# Side-chain swaps in an antibody Fv against an HTH cro/C1-type domain-containing protein

The target is an HTH cro/C1-type domain-containing protein.

Target sequence (residues named without a prefix): MTTKKKLPPIHPGEILRGEFMEPLELSANALARELGVTPTRVNEIANCKRNITADTALRLGRYFGTSAAFWMNLQQQFDIETAEDQLGDALAHIHPRAA

Starting Fv (heavy chain H: and light chain L:, each numbered sequentially): VH: QVQLVQSGAEVKKPGASVKVSCKGSGYTFTKTYIHWVRQAPGQRLEWIGEIDPEDGETKYNQKFKGRVTLTVDISASTAYMELSSLRSEDTAVYYCARREGKGPIIPALDIWGQGTLVTVSS VL: DVVMTQSPLSLPVTPGEPASISCRSSQSAKERLAWLGINWYLQKPGQSPQLLIYGAEIRYSGVPDRFSGSGSGTDFTLKISRVEAEDVGVYYCMQGFQLPFTFGQGTKVEIK

Structure prediction before any mutation:
């Protein structure tokens, strides 16, 4: 699936909820118990209100069989895309250094 | 336990149509998409299209649009693929496959039918 | 259409040794997590394809941990840390980030 410019960046919580928790019928409470974190933290990530930190990424990777980098890359891409949307034309004033 | 079972092999003449069935069991049929993929002898896999059993909405590979129709019978937990105006190059094994969940981004085709050989000979 | 190019197309291996298969997409999968649309399938002789890896690196349920996937741009890799006799067959990568979904040519892995 390709994205259009009008679509907002995808928060990692959308992936956690829609591609992992829902298909596996995992509640936030159940996942929190497996990860050893609070249900509030899981809920906030799944509702796209909280970023994934390295600590959370390690726990998710262990539980779901991904790397921690998988989750950190999702967060990194969200952060970069969000910043690009906020910056607009500001980057045009920075000229690449000739290699 | 979760499985997709397809109808048997078919032999057709050029210009005819074929309808392949795909019955799902062991899961809630309307909670996943059904995809269709074919493999001609010695060739790579080729995606044909998908159908959402809940509302019948379809997406087709444009290569087949106009010749392929995907439908479902929810009460029978069965998806159908009909391919018309058959040509010799349509000879292939046709697979149905389930897409786990309806998430928008990760297209995991996790359960496949056994395949249906369709032979088109002149 | 996105073209998926696999190499090698034939991979004879000795049991117990590692194997690596690469897959290159004709379009970058970096934007909007498109690389999550990369899957790997194994088609054993006479069988339907079976899912091994989805989301570029996530093992499907029941797949042994000797299988791993990686990649996030145009270059994707499937690795088998120690090949077993049951691993013979044709491996396909697939992209599902753009319609139509497209598959690589396949890599035939066989015991030499």

Every structure and change in binding described here is a computer prediction, not a laboratory measurement.

## Mutant 1: L:p.Glu57Leu

Q: In the starting design, our first template, L:Glu57 of CDR-L2 hydrogen-bonds to Ser67 and rests against Phe70. Does swapping it for leucine affect binding?

A: It seems to: predicted binding weakens, and the template stays. The new side chain cannot be placed with confidence, so its contacts are unknown. Losing a polar group here is one possible cause.

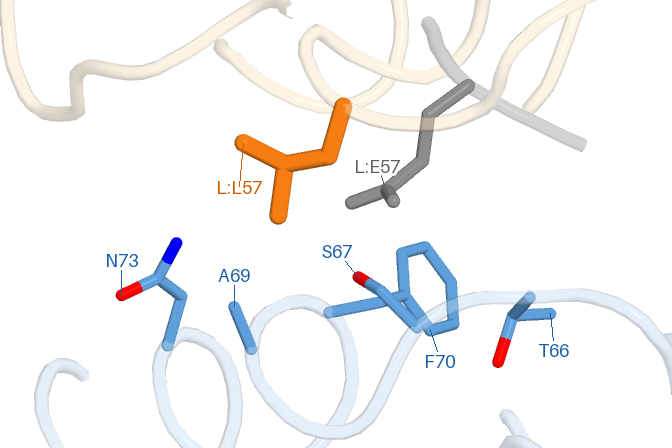
L:p.Glu57Leu near Ser67 and Phe70, with the old side chain gray, the new one orange and target residues blue. The close-ups each come from a single predicted structure, whose polar contacts are dashed; a bond that most other predictions lack is treated as absent in the text.

## Mutant 2: L:p.Lys30Asp

Q: L:Lys30 in CDR-L1 hydrogen-bonds to Gln77 through its backbone. Does aspartate here weaken or strengthen the association?

A: Neither, by prediction, so the swap is not kept. L:Asp30 makes the same bond, which may explain the tolerance: a backbone contact can survive even a reversal of side-chain charge.

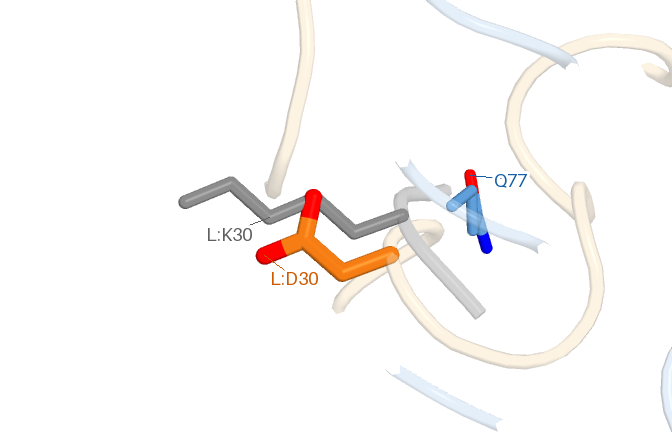
L:p.Lys30Asp beside the target's Gln77.

## Mutant 3: H:p.Thr32Lys

Q: H:Thr32 in CDR-H1 has no consistent contact with the target. Is it true, as my colleague thinks, that a lysine mutant binds more poorly than the template?

A: No, it is predicted to bind more strongly and becomes the template. H:Lys32 just grazes Pro23, while L:Glu57 loses its hydrogen bond to Ser67. Lysine's longer reach may help, but so faint a contact hardly explains the gain.

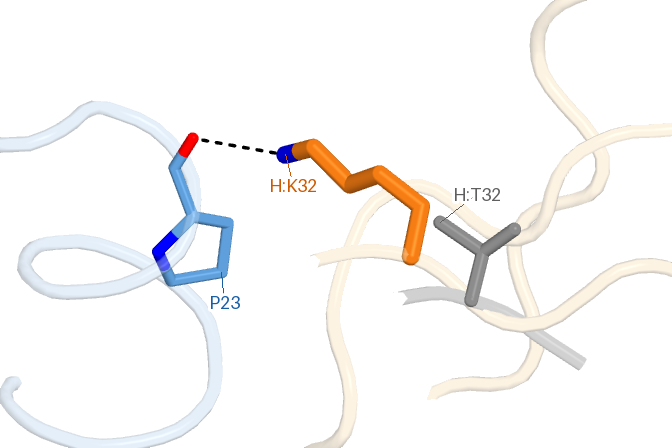
H:p.Thr32Lys with the target's Pro23.

## Mutant 4: H:p.Ile105Tyr

Q: H:Ile105 in CDR-H3 lies against Ile10 and Ile15, and its backbone hydrogen-bonds to Glu19. Tell me whether tyrosine here changes binding.

A: It seems to: modelled binding improves greatly, and this mutant is the new template. H:Tyr105 keeps those contacts and also presses against Glu19, while neighboring H:Ile106 gains contact with Phe20. The broad ring probably covers more of this surface, spanning from Ile10 in a loop to Glu19 on the helix.

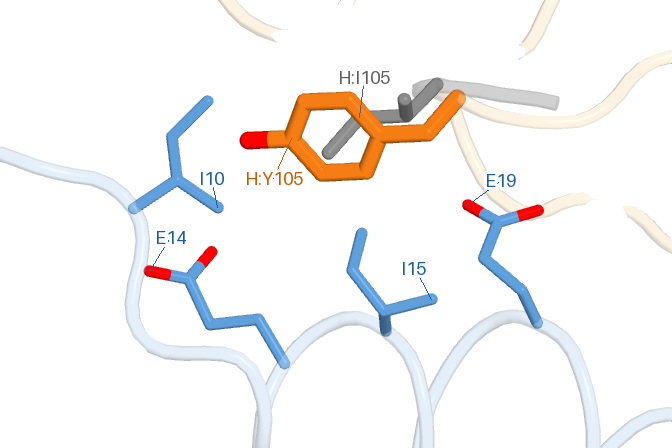
H:p.Ile105Tyr among Ile10, Glu14, Ile15 and Glu19.

## Mutant 5: H:p.Tyr105Leu

Q: H:Tyr105 now covers Ile10, Ile15 and Glu19. Does replacing it with leucine strengthen or weaken the association?

A: It weakens it sharply in the prediction, so tyrosine stays. Leucine retains Ile10, Ile15 and the backbone bond but no longer packs against Glu19, and H:Ile106 loses Phe20. This mirrors the isoleucine pattern, suggesting that the position rewards the ring's size and shape beyond simple hydrophobicity.

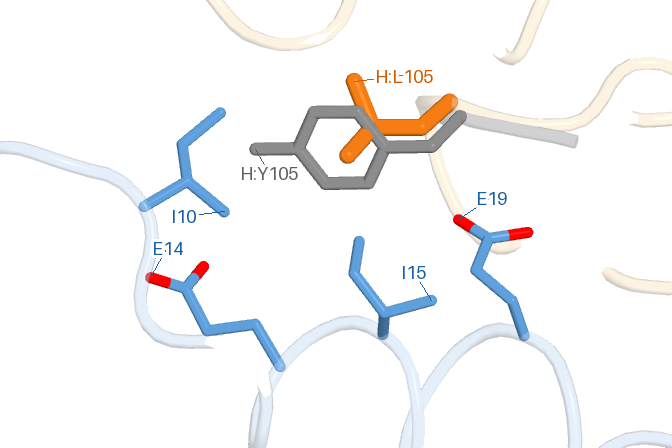
H:p.Tyr105Leu among Ile10, Glu14, Ile15 and Glu19.

## Mutant 6: L:p.Glu57Phe

Q: In the template, L:Glu57 leans on Phe70. My colleague expects poorer binding with phenylalanine in its place. Do you agree?

A: Yes, computed binding is far weaker, and the swap is dropped. L:Phe57 still meets Phe70. Elsewhere, L:Arg32 leaves Ile10, gaining a backbone bond to Gln77 plus packing and a salt bridge with Glu81. Since leucine also fares worse, position 57 may prefer a polar side chain, and the ring may additionally shift the light chain.

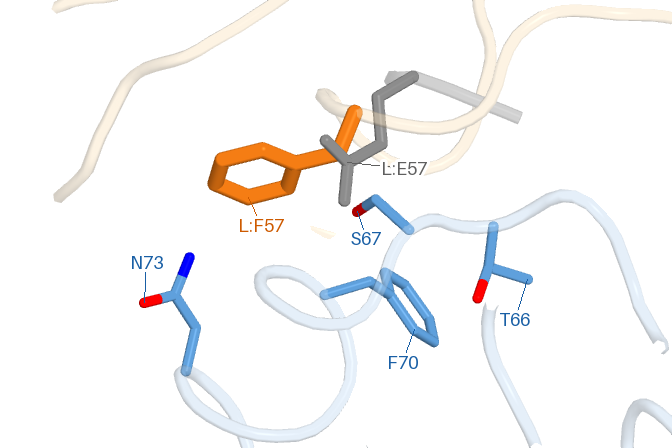
L:p.Glu57Phe with Thr66, Ser67, Phe70 and Asn73.

## Mutant 7: L:p.Lys30Asp

Q: With two heavy-chain swaps in the template, L:Lys30 only brushes Gln77. Does aspartate affect binding in this setting?

A: It appears to: predicted binding improves, and the swap is carried forward. L:Asp30 also only brushes Gln77, so the contacts do not explain the gain. The same swap is neutral in the starting design, a reminder that an effect can depend on the rest of the binder.

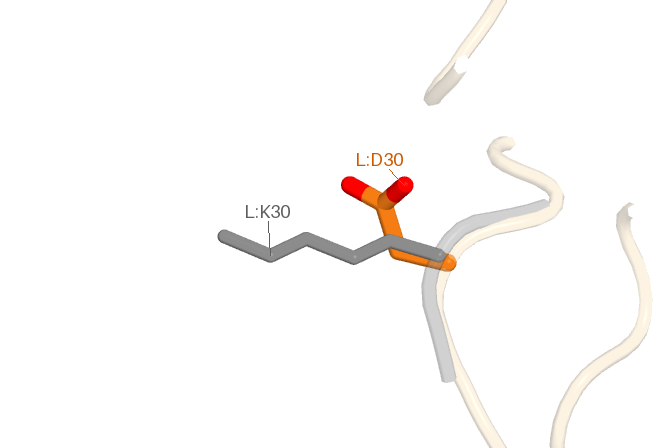
L:p.Lys30Asp, with no target residue near enough to be drawn.

## Mutant 8: H:p.Pro104Arg

Q: H:Pro104 in CDR-H3 makes marginal contact with Glu19. Does arginine loosen or tighten the association?

A: Neither: expected binding is about the same, and proline stays. H:Arg104 hydrogen-bonds to Glu19 through its backbone, but no salt bridge appears. Placing a positive charge near a negative one does not ensure that they pair.

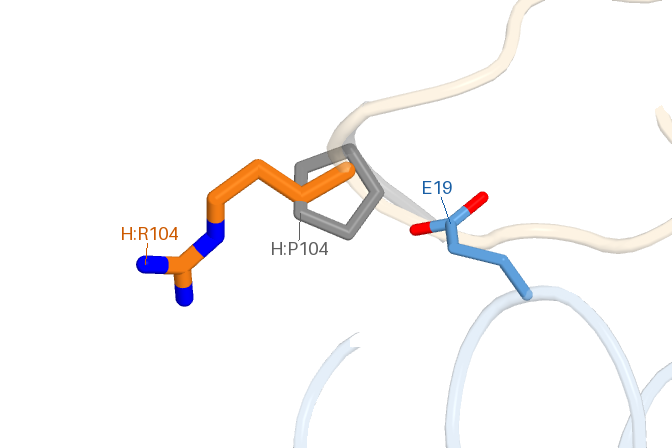
H:p.Pro104Arg beside the target's Glu19.

## Mutant 9: L:p.Arg32Leu

Q: L:Arg32 in CDR-L1 lies along Leu7 and Ile10 and hydrogen-bonds to the backbone of Pro8. Does a leucine mutant bind less well, as my colleague suspects?

A: Yes, much less well by prediction, so the template stands. L:Leu32 loses that target loop and sits against Glu81. L:Leu33 and L:Leu36 both lose Ile15, and H:Lys32 loses the hydrogen bond it makes to the Pro23 backbone in the template. New bonds from L:Glu57 to Ser67 do not compensate. Arginine's hold on the loop may help seat the whole Fv.

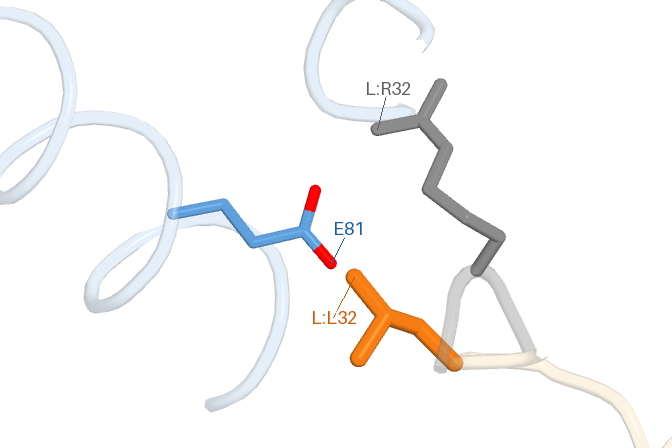
L:p.Arg32Leu with Glu81, the old binder overlaid on the new pose.

## Mutant 10: L:p.Gly55Leu

Q: L:Gly55 in CDR-L2 scarcely reaches Phe70. Tell me whether giving it a leucine side chain alters binding.

A: It seems to: modelled binding falls steeply, and glycine is retained. L:Leu55 contacts Glu19 and Phe20, and CDR-L1 gains contacts with Leu7 and Leu74. However, H:Tyr105 loses its packing against Glu19, H:Ile106 its backbone bond to Glu19, and H:Lys32 its bond to Pro23. The added bulk probably competes with the heavy chain for the same helix.

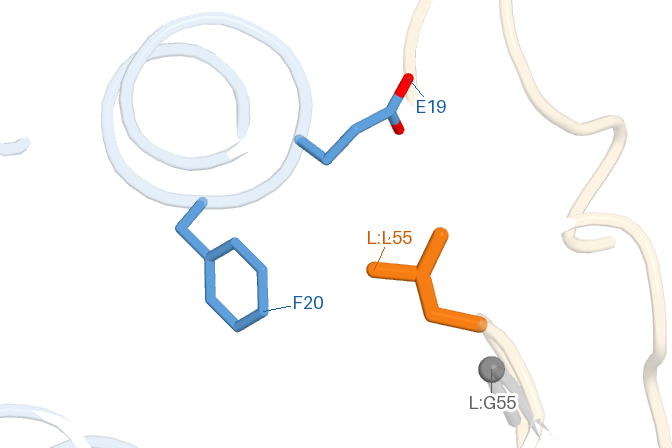
L:p.Gly55Leu with the target's Glu19 and Phe20.

## Mutant 11: L:p.Arg32Met

Q: L:Arg32 touches Leu7 and Ile10 and bonds to the Pro8 backbone. Does methionine here weaken or strengthen the association?

A: It weakens it, according to the prediction, and arginine stays. L:Met32 preserves the packing against Leu7 and Ile10 but cannot donate the hydrogen bond. Together with the larger loss for leucine, this suggests two jobs for arginine: its long stem lies on the loop, and its polar tip fastens to the backbone.

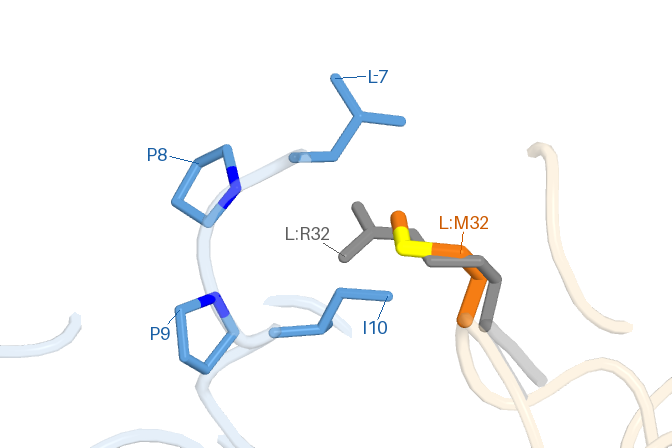
L:p.Arg32Met alongside Leu7, Pro8, Pro9 and Ile10.

## Mutant 12: L:p.Asp30Thr

Q: L:Asp30 has only a glancing contact with Gln77. My colleague thinks threonine here would bind more poorly. What is your opinion?

A: The prediction sides with your colleague, so aspartate remains. L:Thr30 makes a backbone bond to Gln77, and L:Glu57 regains its bond to Ser67, but added bonds do not account for a loss. Aspartate's advantage over both lysine and threonine in this background might reflect its negative charge.

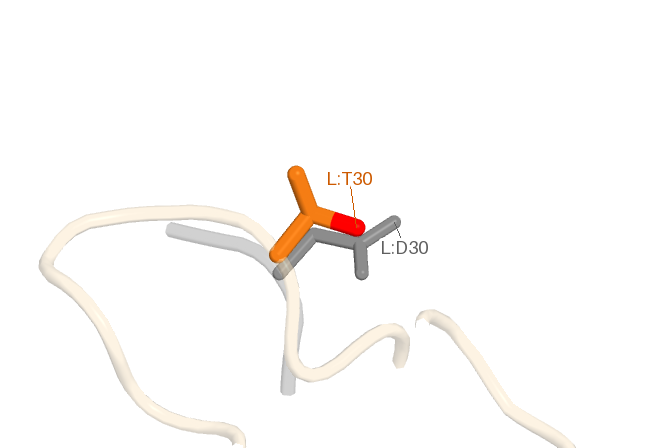
L:p.Asp30Thr, with no target residue close enough to show.

## Mutant 13: L:p.Glu57Phe

Q: L:Glu57 still rests on Phe70, and the template now carries L:Asp30. Does phenylalanine at position 57 affect binding in this context?

A: It seems to: computed binding is again far weaker, and glutamate stays. The ring only skims Thr66, Phe70 and Asn73. L:Arg32 trades Leu7 and Pro8 for Gln77 and Glu81, H:Lys32 loses its Pro23 bond, and H:Ile106 picks up Phe70. In both backgrounds, the ring appears to disturb the way CDR-L1 meets the target loop.

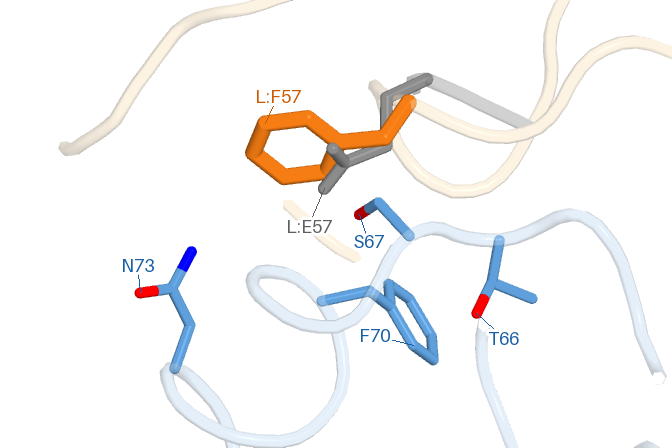
L:p.Glu57Phe near Thr66, Ser67, Phe70 and Asn73.

## Mutant 14: H:p.Ile106Ala

Q: H:Ile106 in CDR-H3 nestles against Glu19 and Phe20, with a backbone bond to Glu19. Does trimming it to alanine strengthen or weaken the association?

A: It is predicted to weaken it, so isoleucine is kept. H:Ala106 retains both interactions with Glu19 but loses Phe20. A methyl group is probably too short to bury that aromatic surface.

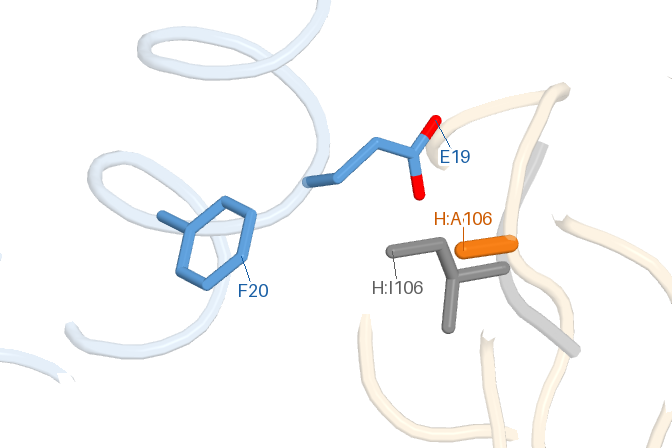
H:p.Ile106Ala with the target's Glu19 and Phe20.

## Mutant 15: L:p.Tyr54Phe

Q: The framework residue L:Tyr54 lightly touches Phe20. Is my colleague correct that a phenylalanine mutant binds more poorly than the template?

A: No, predicted binding is comparable, and the template is unchanged. L:Phe54 has no lasting contact with the target. Tyrosine's hydroxyl, the only group removed, apparently contributes little at this edge of the interface.

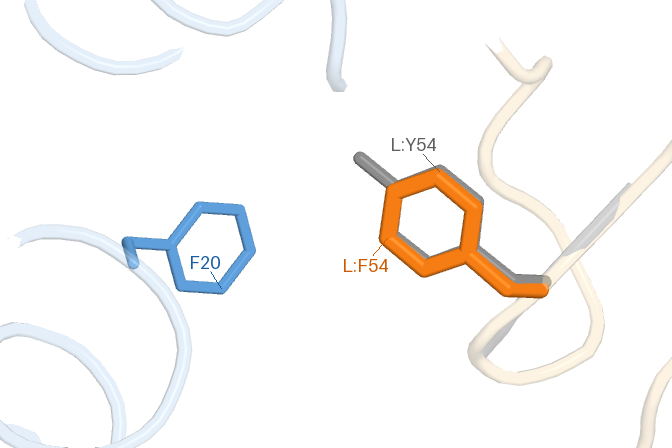
L:p.Tyr54Phe near the target's Phe20.

## Mutant 16: L:p.Leu33Asp

Q: L:Leu33 in CDR-L1 sits among Ile10, Ile15 and Leu74. Tell me whether aspartate here changes binding.

A: It seems to: modelled binding weakens greatly, and leucine stays. L:Asp33 keeps only Ile10. L:Leu36 gains Leu74 and L:Glu57 bonds to Ser67, without making up the difference. The likely cost is twofold: packing is lost, and a charge that prefers water faces a hydrophobic patch.

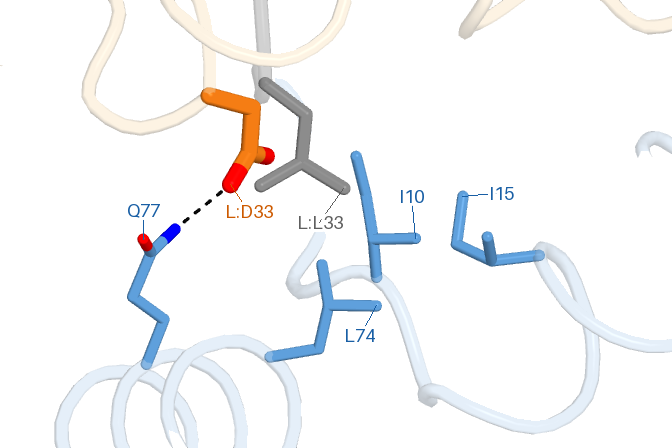
L:p.Leu33Asp among Ile10, Ile15, Leu74 and Gln77.

## The final template

The best design of the series carries H:p.Thr32Lys/H:p.Ile105Tyr/L:p.Lys30Asp. It is predicted to bind far better than the start, with a confidently modelled interface.

Final sequence: VH: QVQLVQSGAEVKKPGASVKVSCKGSGYTFTKKYIHWVRQAPGQRLEWIGEIDPEDGETKYNQKFKGRVTLTVDISASTAYMELSSLRSEDTAVYYCARREGKGPYIPALDIWGQGTLVTVSS VL: DVVMTQSPLSLPVTPGEPASISCRSSQSADERLAWLGINWYLQKPGQSPQLLIYGAEIRYSGVPDRFSGSGSGTDFTLKISRVEAEDVGVYYCMQGFQLPFTFGQGTKVEIK

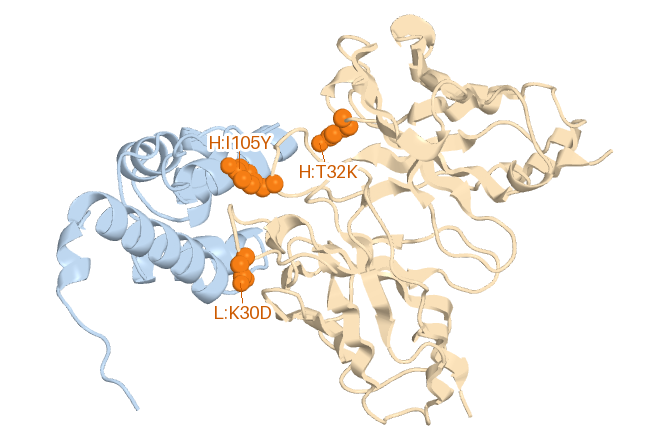
The whole final complex, with the target pale blue, the binder pale orange and side chains that differ from the start as orange spheres.

## What this target wants from a binder

The predictions favor broad, mostly hydrophobic coverage of Ile10, Ile15, Phe20, Phe70 and Leu74. In CDR-H3, that means a large aromatic at H:Tyr105 and enough aliphatic bulk at H:Ile106 to reach Phe20, with both backbones bonded to Glu19. In the light chain, it means a nonpolar side chain at L:Leu33. L:Trp35, L:Leu36 and L:Ile58 gather around Phe70, and H:Glu100 rests on Pro23, though no mutant tests these four.

Around this core, the predictions favor polar residues: L:Arg32 for its length and its bond to Pro8, H:Lys32 within reach of Pro23, L:Glu57 beside Phe70, and, in this background, L:Asp30.

They disfavor aliphatic replacements for H:Tyr105, shortening H:Ile106, a negative charge at L:Leu33, bulk at L:Gly55, and hydrophobic replacements for L:Arg32 or L:Glu57. Several mutants gain contacts yet lose predicted binding, so weigh each new contact against what it displaces.